# Side-chain swaps in a minibinder against FabZ

The target is 3-hydroxyacyl-[acyl-carrier-protein] dehydratase FabZ from Planctomycetota.

Target sequence: MKYSQLDRILDLEPGERLVAERTLQPDEDYLRDHFPRFPVMPGVMMLETLTQAATWMIHAGDDFASPLLLVHEVRNVKFGDFLAPHQTLQVSATKMKEVDGIITVKGEASKAGRTTVSARILLRRDQYQVEDGGLRNAEIRRRTKKKFTELFGDILSPTTKST

Starting minibinder: GLDEDFFNLLILSDKSLDKIFDAMEEFLIRKGLFKPDDPNMSEEEQLEEFRKNFKKYKKKFKKLFKKARKRKKEEYGIEFLDD

All structures and binding effects described here are predicted by computation, and none is measured in a laboratory.

## Trial 1: F27E, K72H

Binder Phe27, in helix 2, lies against the target loop from Phe79 to Phe82, while Lys72, in helix 3, has no lasting contact. The swaps bring a large predicted loss, with no reliable pose. Replacing a well-packed ring with a carboxylate near target Asp81 is the likelier cause.

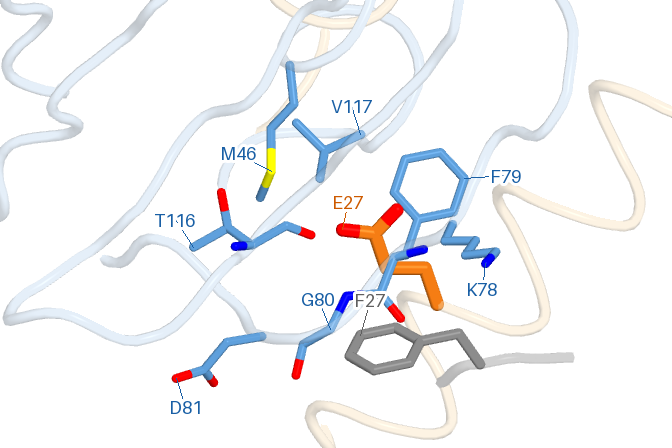
F27E overlaid on the starting pose near target Phe79, Gly80 and Asp81, with the old side chain gray, the new one orange and target residues blue. In every panel, a dashed line is a polar contact in that particular model; the discussion ignores those that don't recur across predictions.

## Trial 2: A23E, N53L, F54L

Binder Ala23 touches target Phe79. In helix 3, Asn53 and Phe54 meet target Phe35, and Asn53 also reaches Pro36. This variant is a far poorer predicted binder and cannot be placed with confidence. A charge beside Phe79 or weakened packing at Phe35 could be responsible.

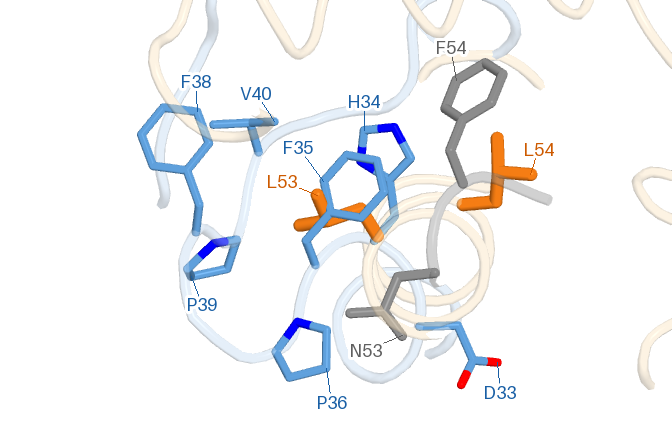
N53L and F54L overlaid on the starting pose near target His34, Phe35 and Pro36.

## Trial 3: L28E, L81K

Binder Leu28, in helix 2, rests on target Phe82, and loop residue Leu81 grazes target His72. The result is a predicted gain, and the variant becomes the current lead. Glu28 keeps the Phe82 contact and adds a hydrogen bond to target His34, while Lys81 remains peripheral. The new bond is the most plausible benefit, though the swaps are not tested separately.

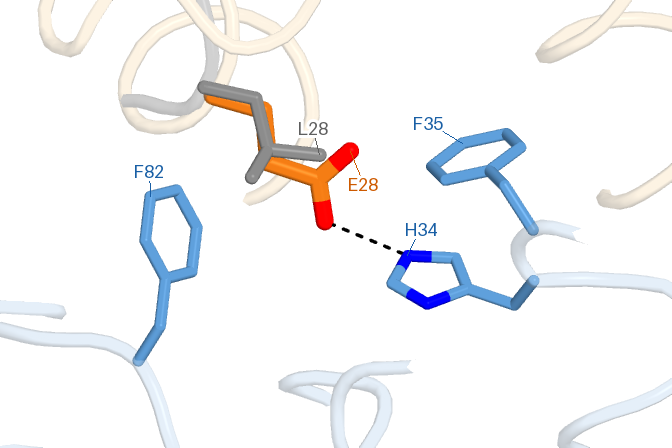
L28E with target His34, Phe35 and Phe82.

## Trial 4: M24D, Y57H

Binder Met24 covers target His34, Pro42, Gly43, Val44 and Phe79. Tyr57, in helix 3, meets target Asp33, His34 and Pro42. A large predicted loss follows, and no dependable pose emerges. Making both residues smaller and more polar may strip too much packing from their shared patch.

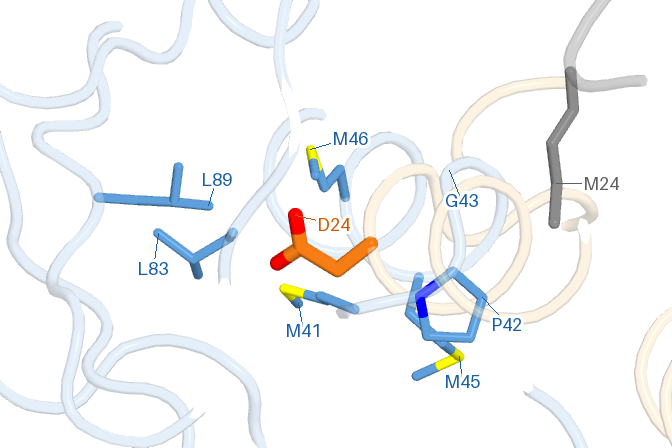
M24D overlaid on the current lead's pose near target Pro42, Gly43 and Met45.

## Trial 5: F7M, K60I

Binder loop residue Phe7 contacts target Met1, Tyr3, Met45 and Glu48, and Lys60, in helix 3, forms a salt bridge with target Asp33. Predicted binding is essentially unchanged, so the current lead stays. Met7 keeps all those partners except Tyr3, and Ile60 only brushes Asp33. Neither the ring nor the salt bridge seems essential.

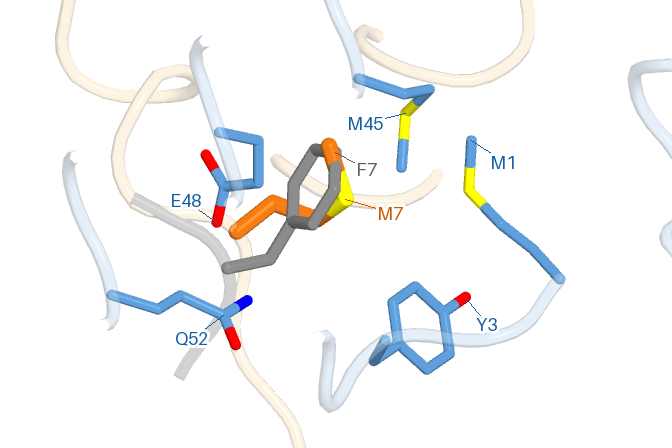
F7M with target Met1, Tyr3, Met45 and Glu48.

## Trial 6: M24D, Y57H, F61L, K81P

Binder Met24 and Tyr57 share the target patch around His34 and Pro42. Phe61 sits on target Val44 and Met45, and Lys81 skims target His72. The variant is a much poorer predicted binder, with no trustworthy pose. The pair from trial 4 is probably enough to explain this, so little is learned about the other swaps.

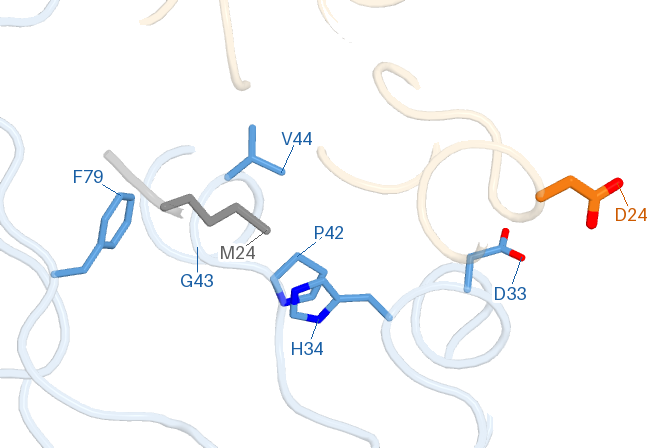
M24D overlaid on the current lead's pose near target His34, Pro42, Gly43, Val44 and Phe79.

## Trial 7: M24N, Y57L, K60R

Binder Met24 and Tyr57 again start against target His34 and Pro42, with Lys60 paired to target Asp33. Together the swaps give a predicted gain and become the current lead.

Asn24 hydrogen-bonds to the backbone of target Gly43 and still touches Phe79. Leu57 retains His34 and Pro42. Arg60 bridges to both Asp29 and Asp33 on the target, although it nears the like-charged Arg32. A polar residue at 24 may work when it finds a partner and position 57 stays hydrophobic.

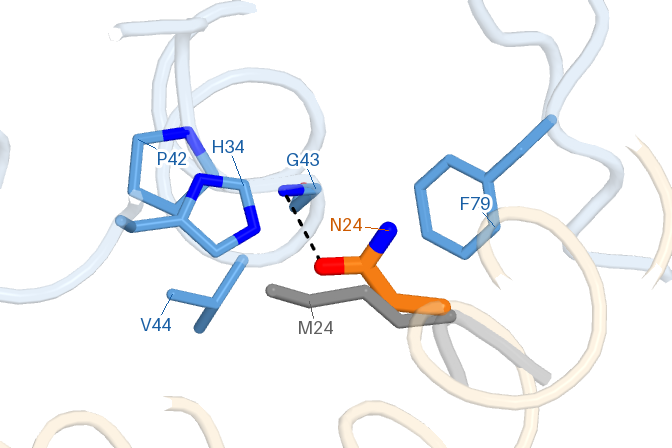
M24N with target His34, Pro42, Gly43, Val44 and Phe79.

## Trial 8: F7L, L10Y, I11A, P36L

All four positions lie in binder loops. Phe7 contacts target residues 1 to 3, Met45 and Glu48, and Ile11 touches target Val71. Leu10 and Pro36 have no stable partners. This is a better predicted binder and takes over as the current lead.

Leu7 keeps only Tyr3 and Glu48, Tyr10 and Ala11 lightly touch the target strand around Leu70, and Leu36 gains target Arg37. Binder Leu12 and Phe65 pick up target Glu73 and Val44, respectively. The loops may settle better, but the contacts single out no swap.

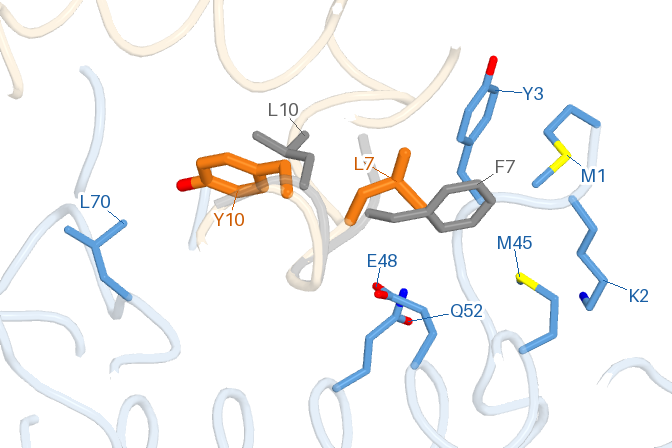
F7L and L10Y with target Met1, Tyr3, Glu48 and Leu70.

## Trial 9: L7V, A23M, F27L, L36E

Binder Leu7 meets target Tyr3 and Glu48, Ala23 meets Phe79, Phe27 spans Phe79 to Phe82, and Leu36 leans on Arg37. The combination is a predicted loss. Val7 keeps its partners and Met23 adds target Val77, but Leu27 loses Asp81 and Glu36 hardly reaches Arg37. Thinner packing at 27 and 36 may outweigh the added contact.

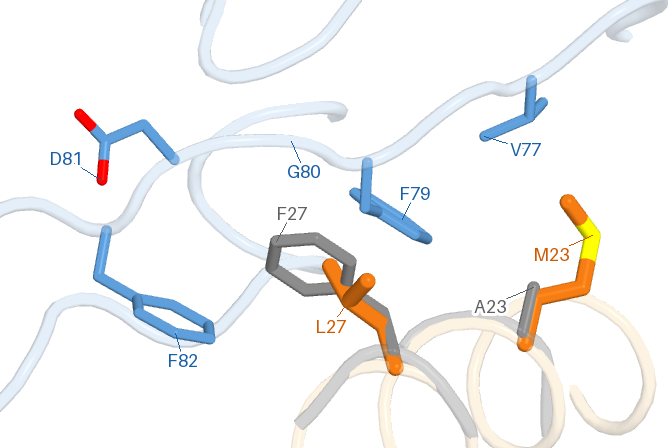
F27L and A23M with target Val77, Phe79, Asp81 and Phe82.

## Trial 10: A11Y, L12A, E28L, R60K

Binder Ala11 grazes target Leu70 and Val71, and Leu12 covers Val71, Glu73 and Val74. Glu28 bonds to target His34 and touches Phe82, while Arg60 pairs with Asp29 and Asp33. The variant is a poorer predicted binder.

Tyr11 packs more closely, but Ala12 loses hold of the strand. Leu28 gives up the hydrogen bond and turns to target Phe35, and Lys60 forms neither salt bridge. Since trial 5 tolerates losing a bridge, positions 12 and 28 are the stronger suspects.

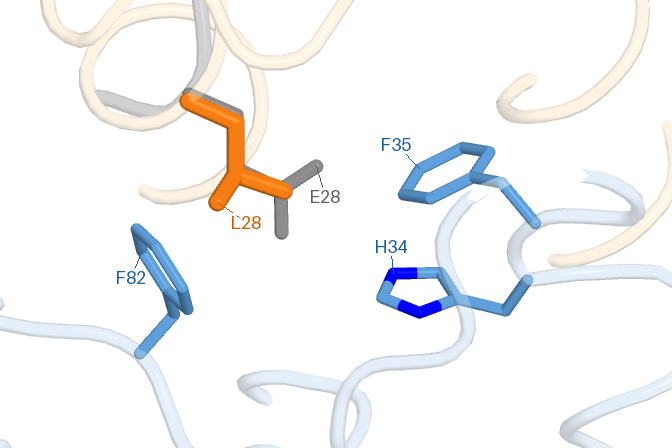
E28L with target His34, Phe35 and Phe82.

## Trial 11: F50M, F54Y, R60A

In binder helix 3, Phe50 touches target Phe35, Phe54 touches His34, and Arg60 bridges to Asp29 and Asp33. The prediction holds about level, leaving the current lead in place. Met50 keeps Phe35, Tyr54 reaches both His34 and Phe35, and Ala60 contacts nothing consistently. The salt bridges appear dispensable, unless new packing offsets their removal.

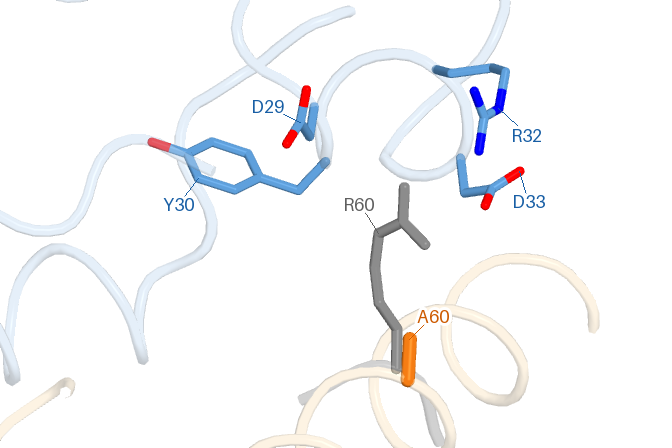
R60A with target Asp29, Tyr30, Arg32 and Asp33.

## Trial 12: I20V, E28N, F61L, I78L

Binder Ile20 contacts target Leu47, Glu28 engages His34 and Phe82, Phe61 covers Tyr30, Pro42, Val44 and Met45, and Ile78 touches Leu68. There is no clear predicted gain or loss, and the swaps are dropped.

Asn28 preserves the His34 hydrogen bond, suggesting that it needs no charge. Leu61 retains only Met45, perhaps balanced by Val20 adding target Val44 and Leu78 adding Leu70 and Asp126.

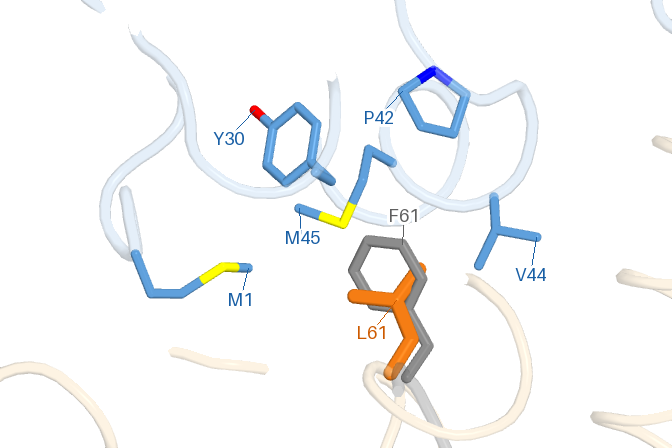
F61L with target Tyr30, Pro42, Val44 and Met45.

## Trial 13: E28G, L36M, E75L

Binder Glu28 holds target His34 and Phe82, Leu36 touches Arg37, and the backbone of Glu75, in helix 3, bonds to Tyr128. The predicted loss is large. Gly28 loses the His34 bond, while Met36 and Leu75 make backbone bonds to target Arg37 and Arg136, respectively. Binder Asn8 also lets go of target Thr51. Glycine may both remove an anchor and loosen helix 2, though its effect is not isolated.

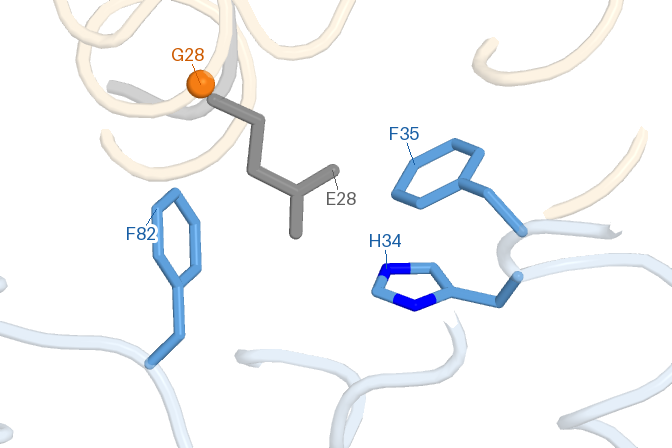
E28G with target His34, Phe35 and Phe82.

## Trial 14: L9N, F27L, E75Q

Binder loop residue Leu9 nestles against target Val44, Leu47 and Glu48, with a backbone bond to Glu48. Phe27 lines the target's Phe79 loop, and Glu75 bonds to Tyr128. This variant is a far poorer predicted binder.

The pose moves: Asn9 scarcely meets Glu48, Leu27 again loses Asp81, and Gln75 has no steady partner. A polar amide likely suits the greasy Val44 and Leu47 surface badly, compounding the loss of the ring at 27.

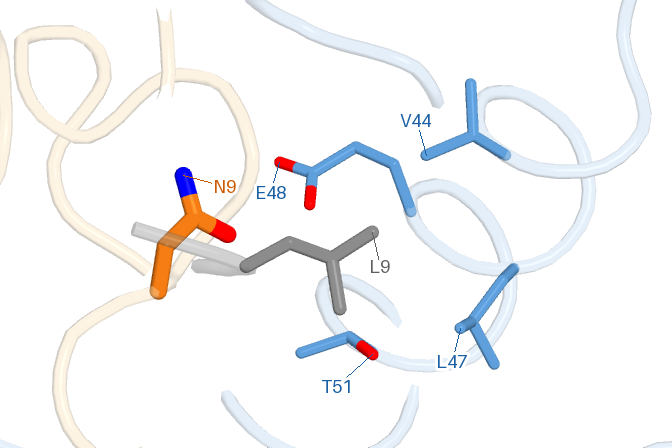
L9N with target Val44, Leu47, Glu48 and Thr51.

## Trial 15: N8T, N24D

Binder Asn8 hydrogen-bonds to target Glu48, Thr51 and Thr55, and Asn24 bonds to the backbone of target Gly43. Predicted binding stays about the same, so neither swap is kept. Thr8 still bonds to Glu48 and Thr51, and Asp24 reproduces the contacts of Asn24. Aspartate is thus tolerated here, suggesting that the losses in trials 4 and 6 depend on His57 or other differences in its surroundings.

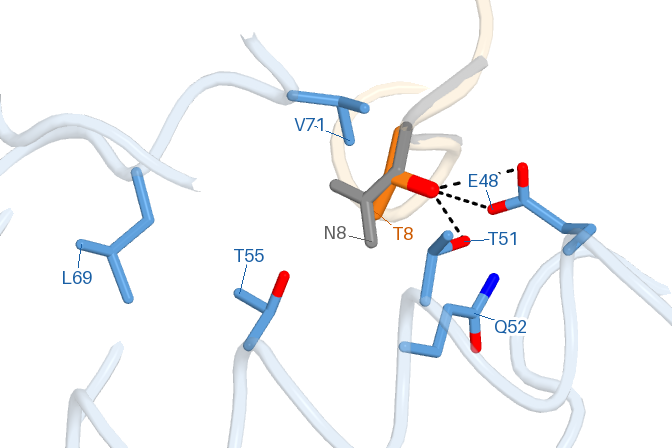
N8T with target Glu48, Thr51, Gln52 and Thr55.

## What the predictions favor

The best design is the lead from trial 8, a far better predicted binder than the start, with a confidently modelled interface. It carries F7L, L10Y, I11A, M24N, L28E, P36L, Y57L, K60R and L81K.

Final sequence: GLDEDFLNLYALSDKSLDKIFDANEEFEIRKGLFKLDDPNMSEEEQLEEFRKNFKKLKKRFKKLFKKARKRKKEEYGIEFKDD

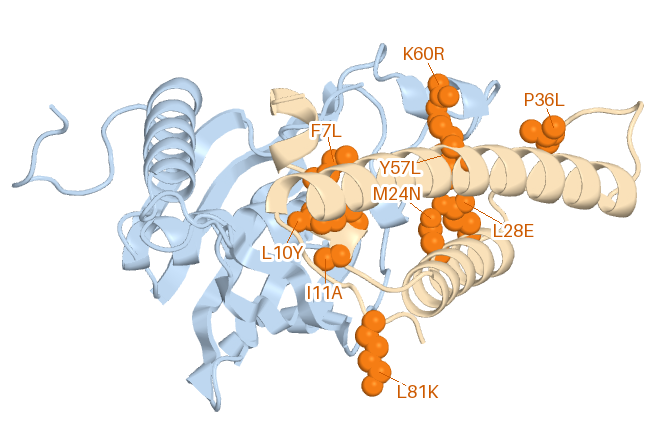
The final complex, with the target pale blue, the binder pale orange and the changed side chains as orange spheres.

Because every trial combines swaps, preferences at single positions are inferences. In the binder's early loop, the predictions favor a small hydrogen-bonding residue at 8 for target Glu48 and Thr51, and hydrophobic residues at 9 and 12 for the Val44 and Leu47 patch and the Val71 strand.

In helix 2, they favor phenylalanine at 27 against the target's Phe79 loop, Asn or Asp at 24 for the Gly43 backbone, and Glu or Asn at 28 for His34. Helix 3 appears best with leucine at 57 against target Pro42, an aromatic ring at 54 near His34 and Phe35, and nonpolar residues at 50 and 61. Binder position 60 is permissive despite its salt bridges.

Changes to avoid, each seen only in predicted losses, include removing the ring at 27, making 9 polar, trimming 12 to alanine, placing a side chain that cannot hydrogen-bond at 28, replacing Glu75, and pairing Asp24 with His57.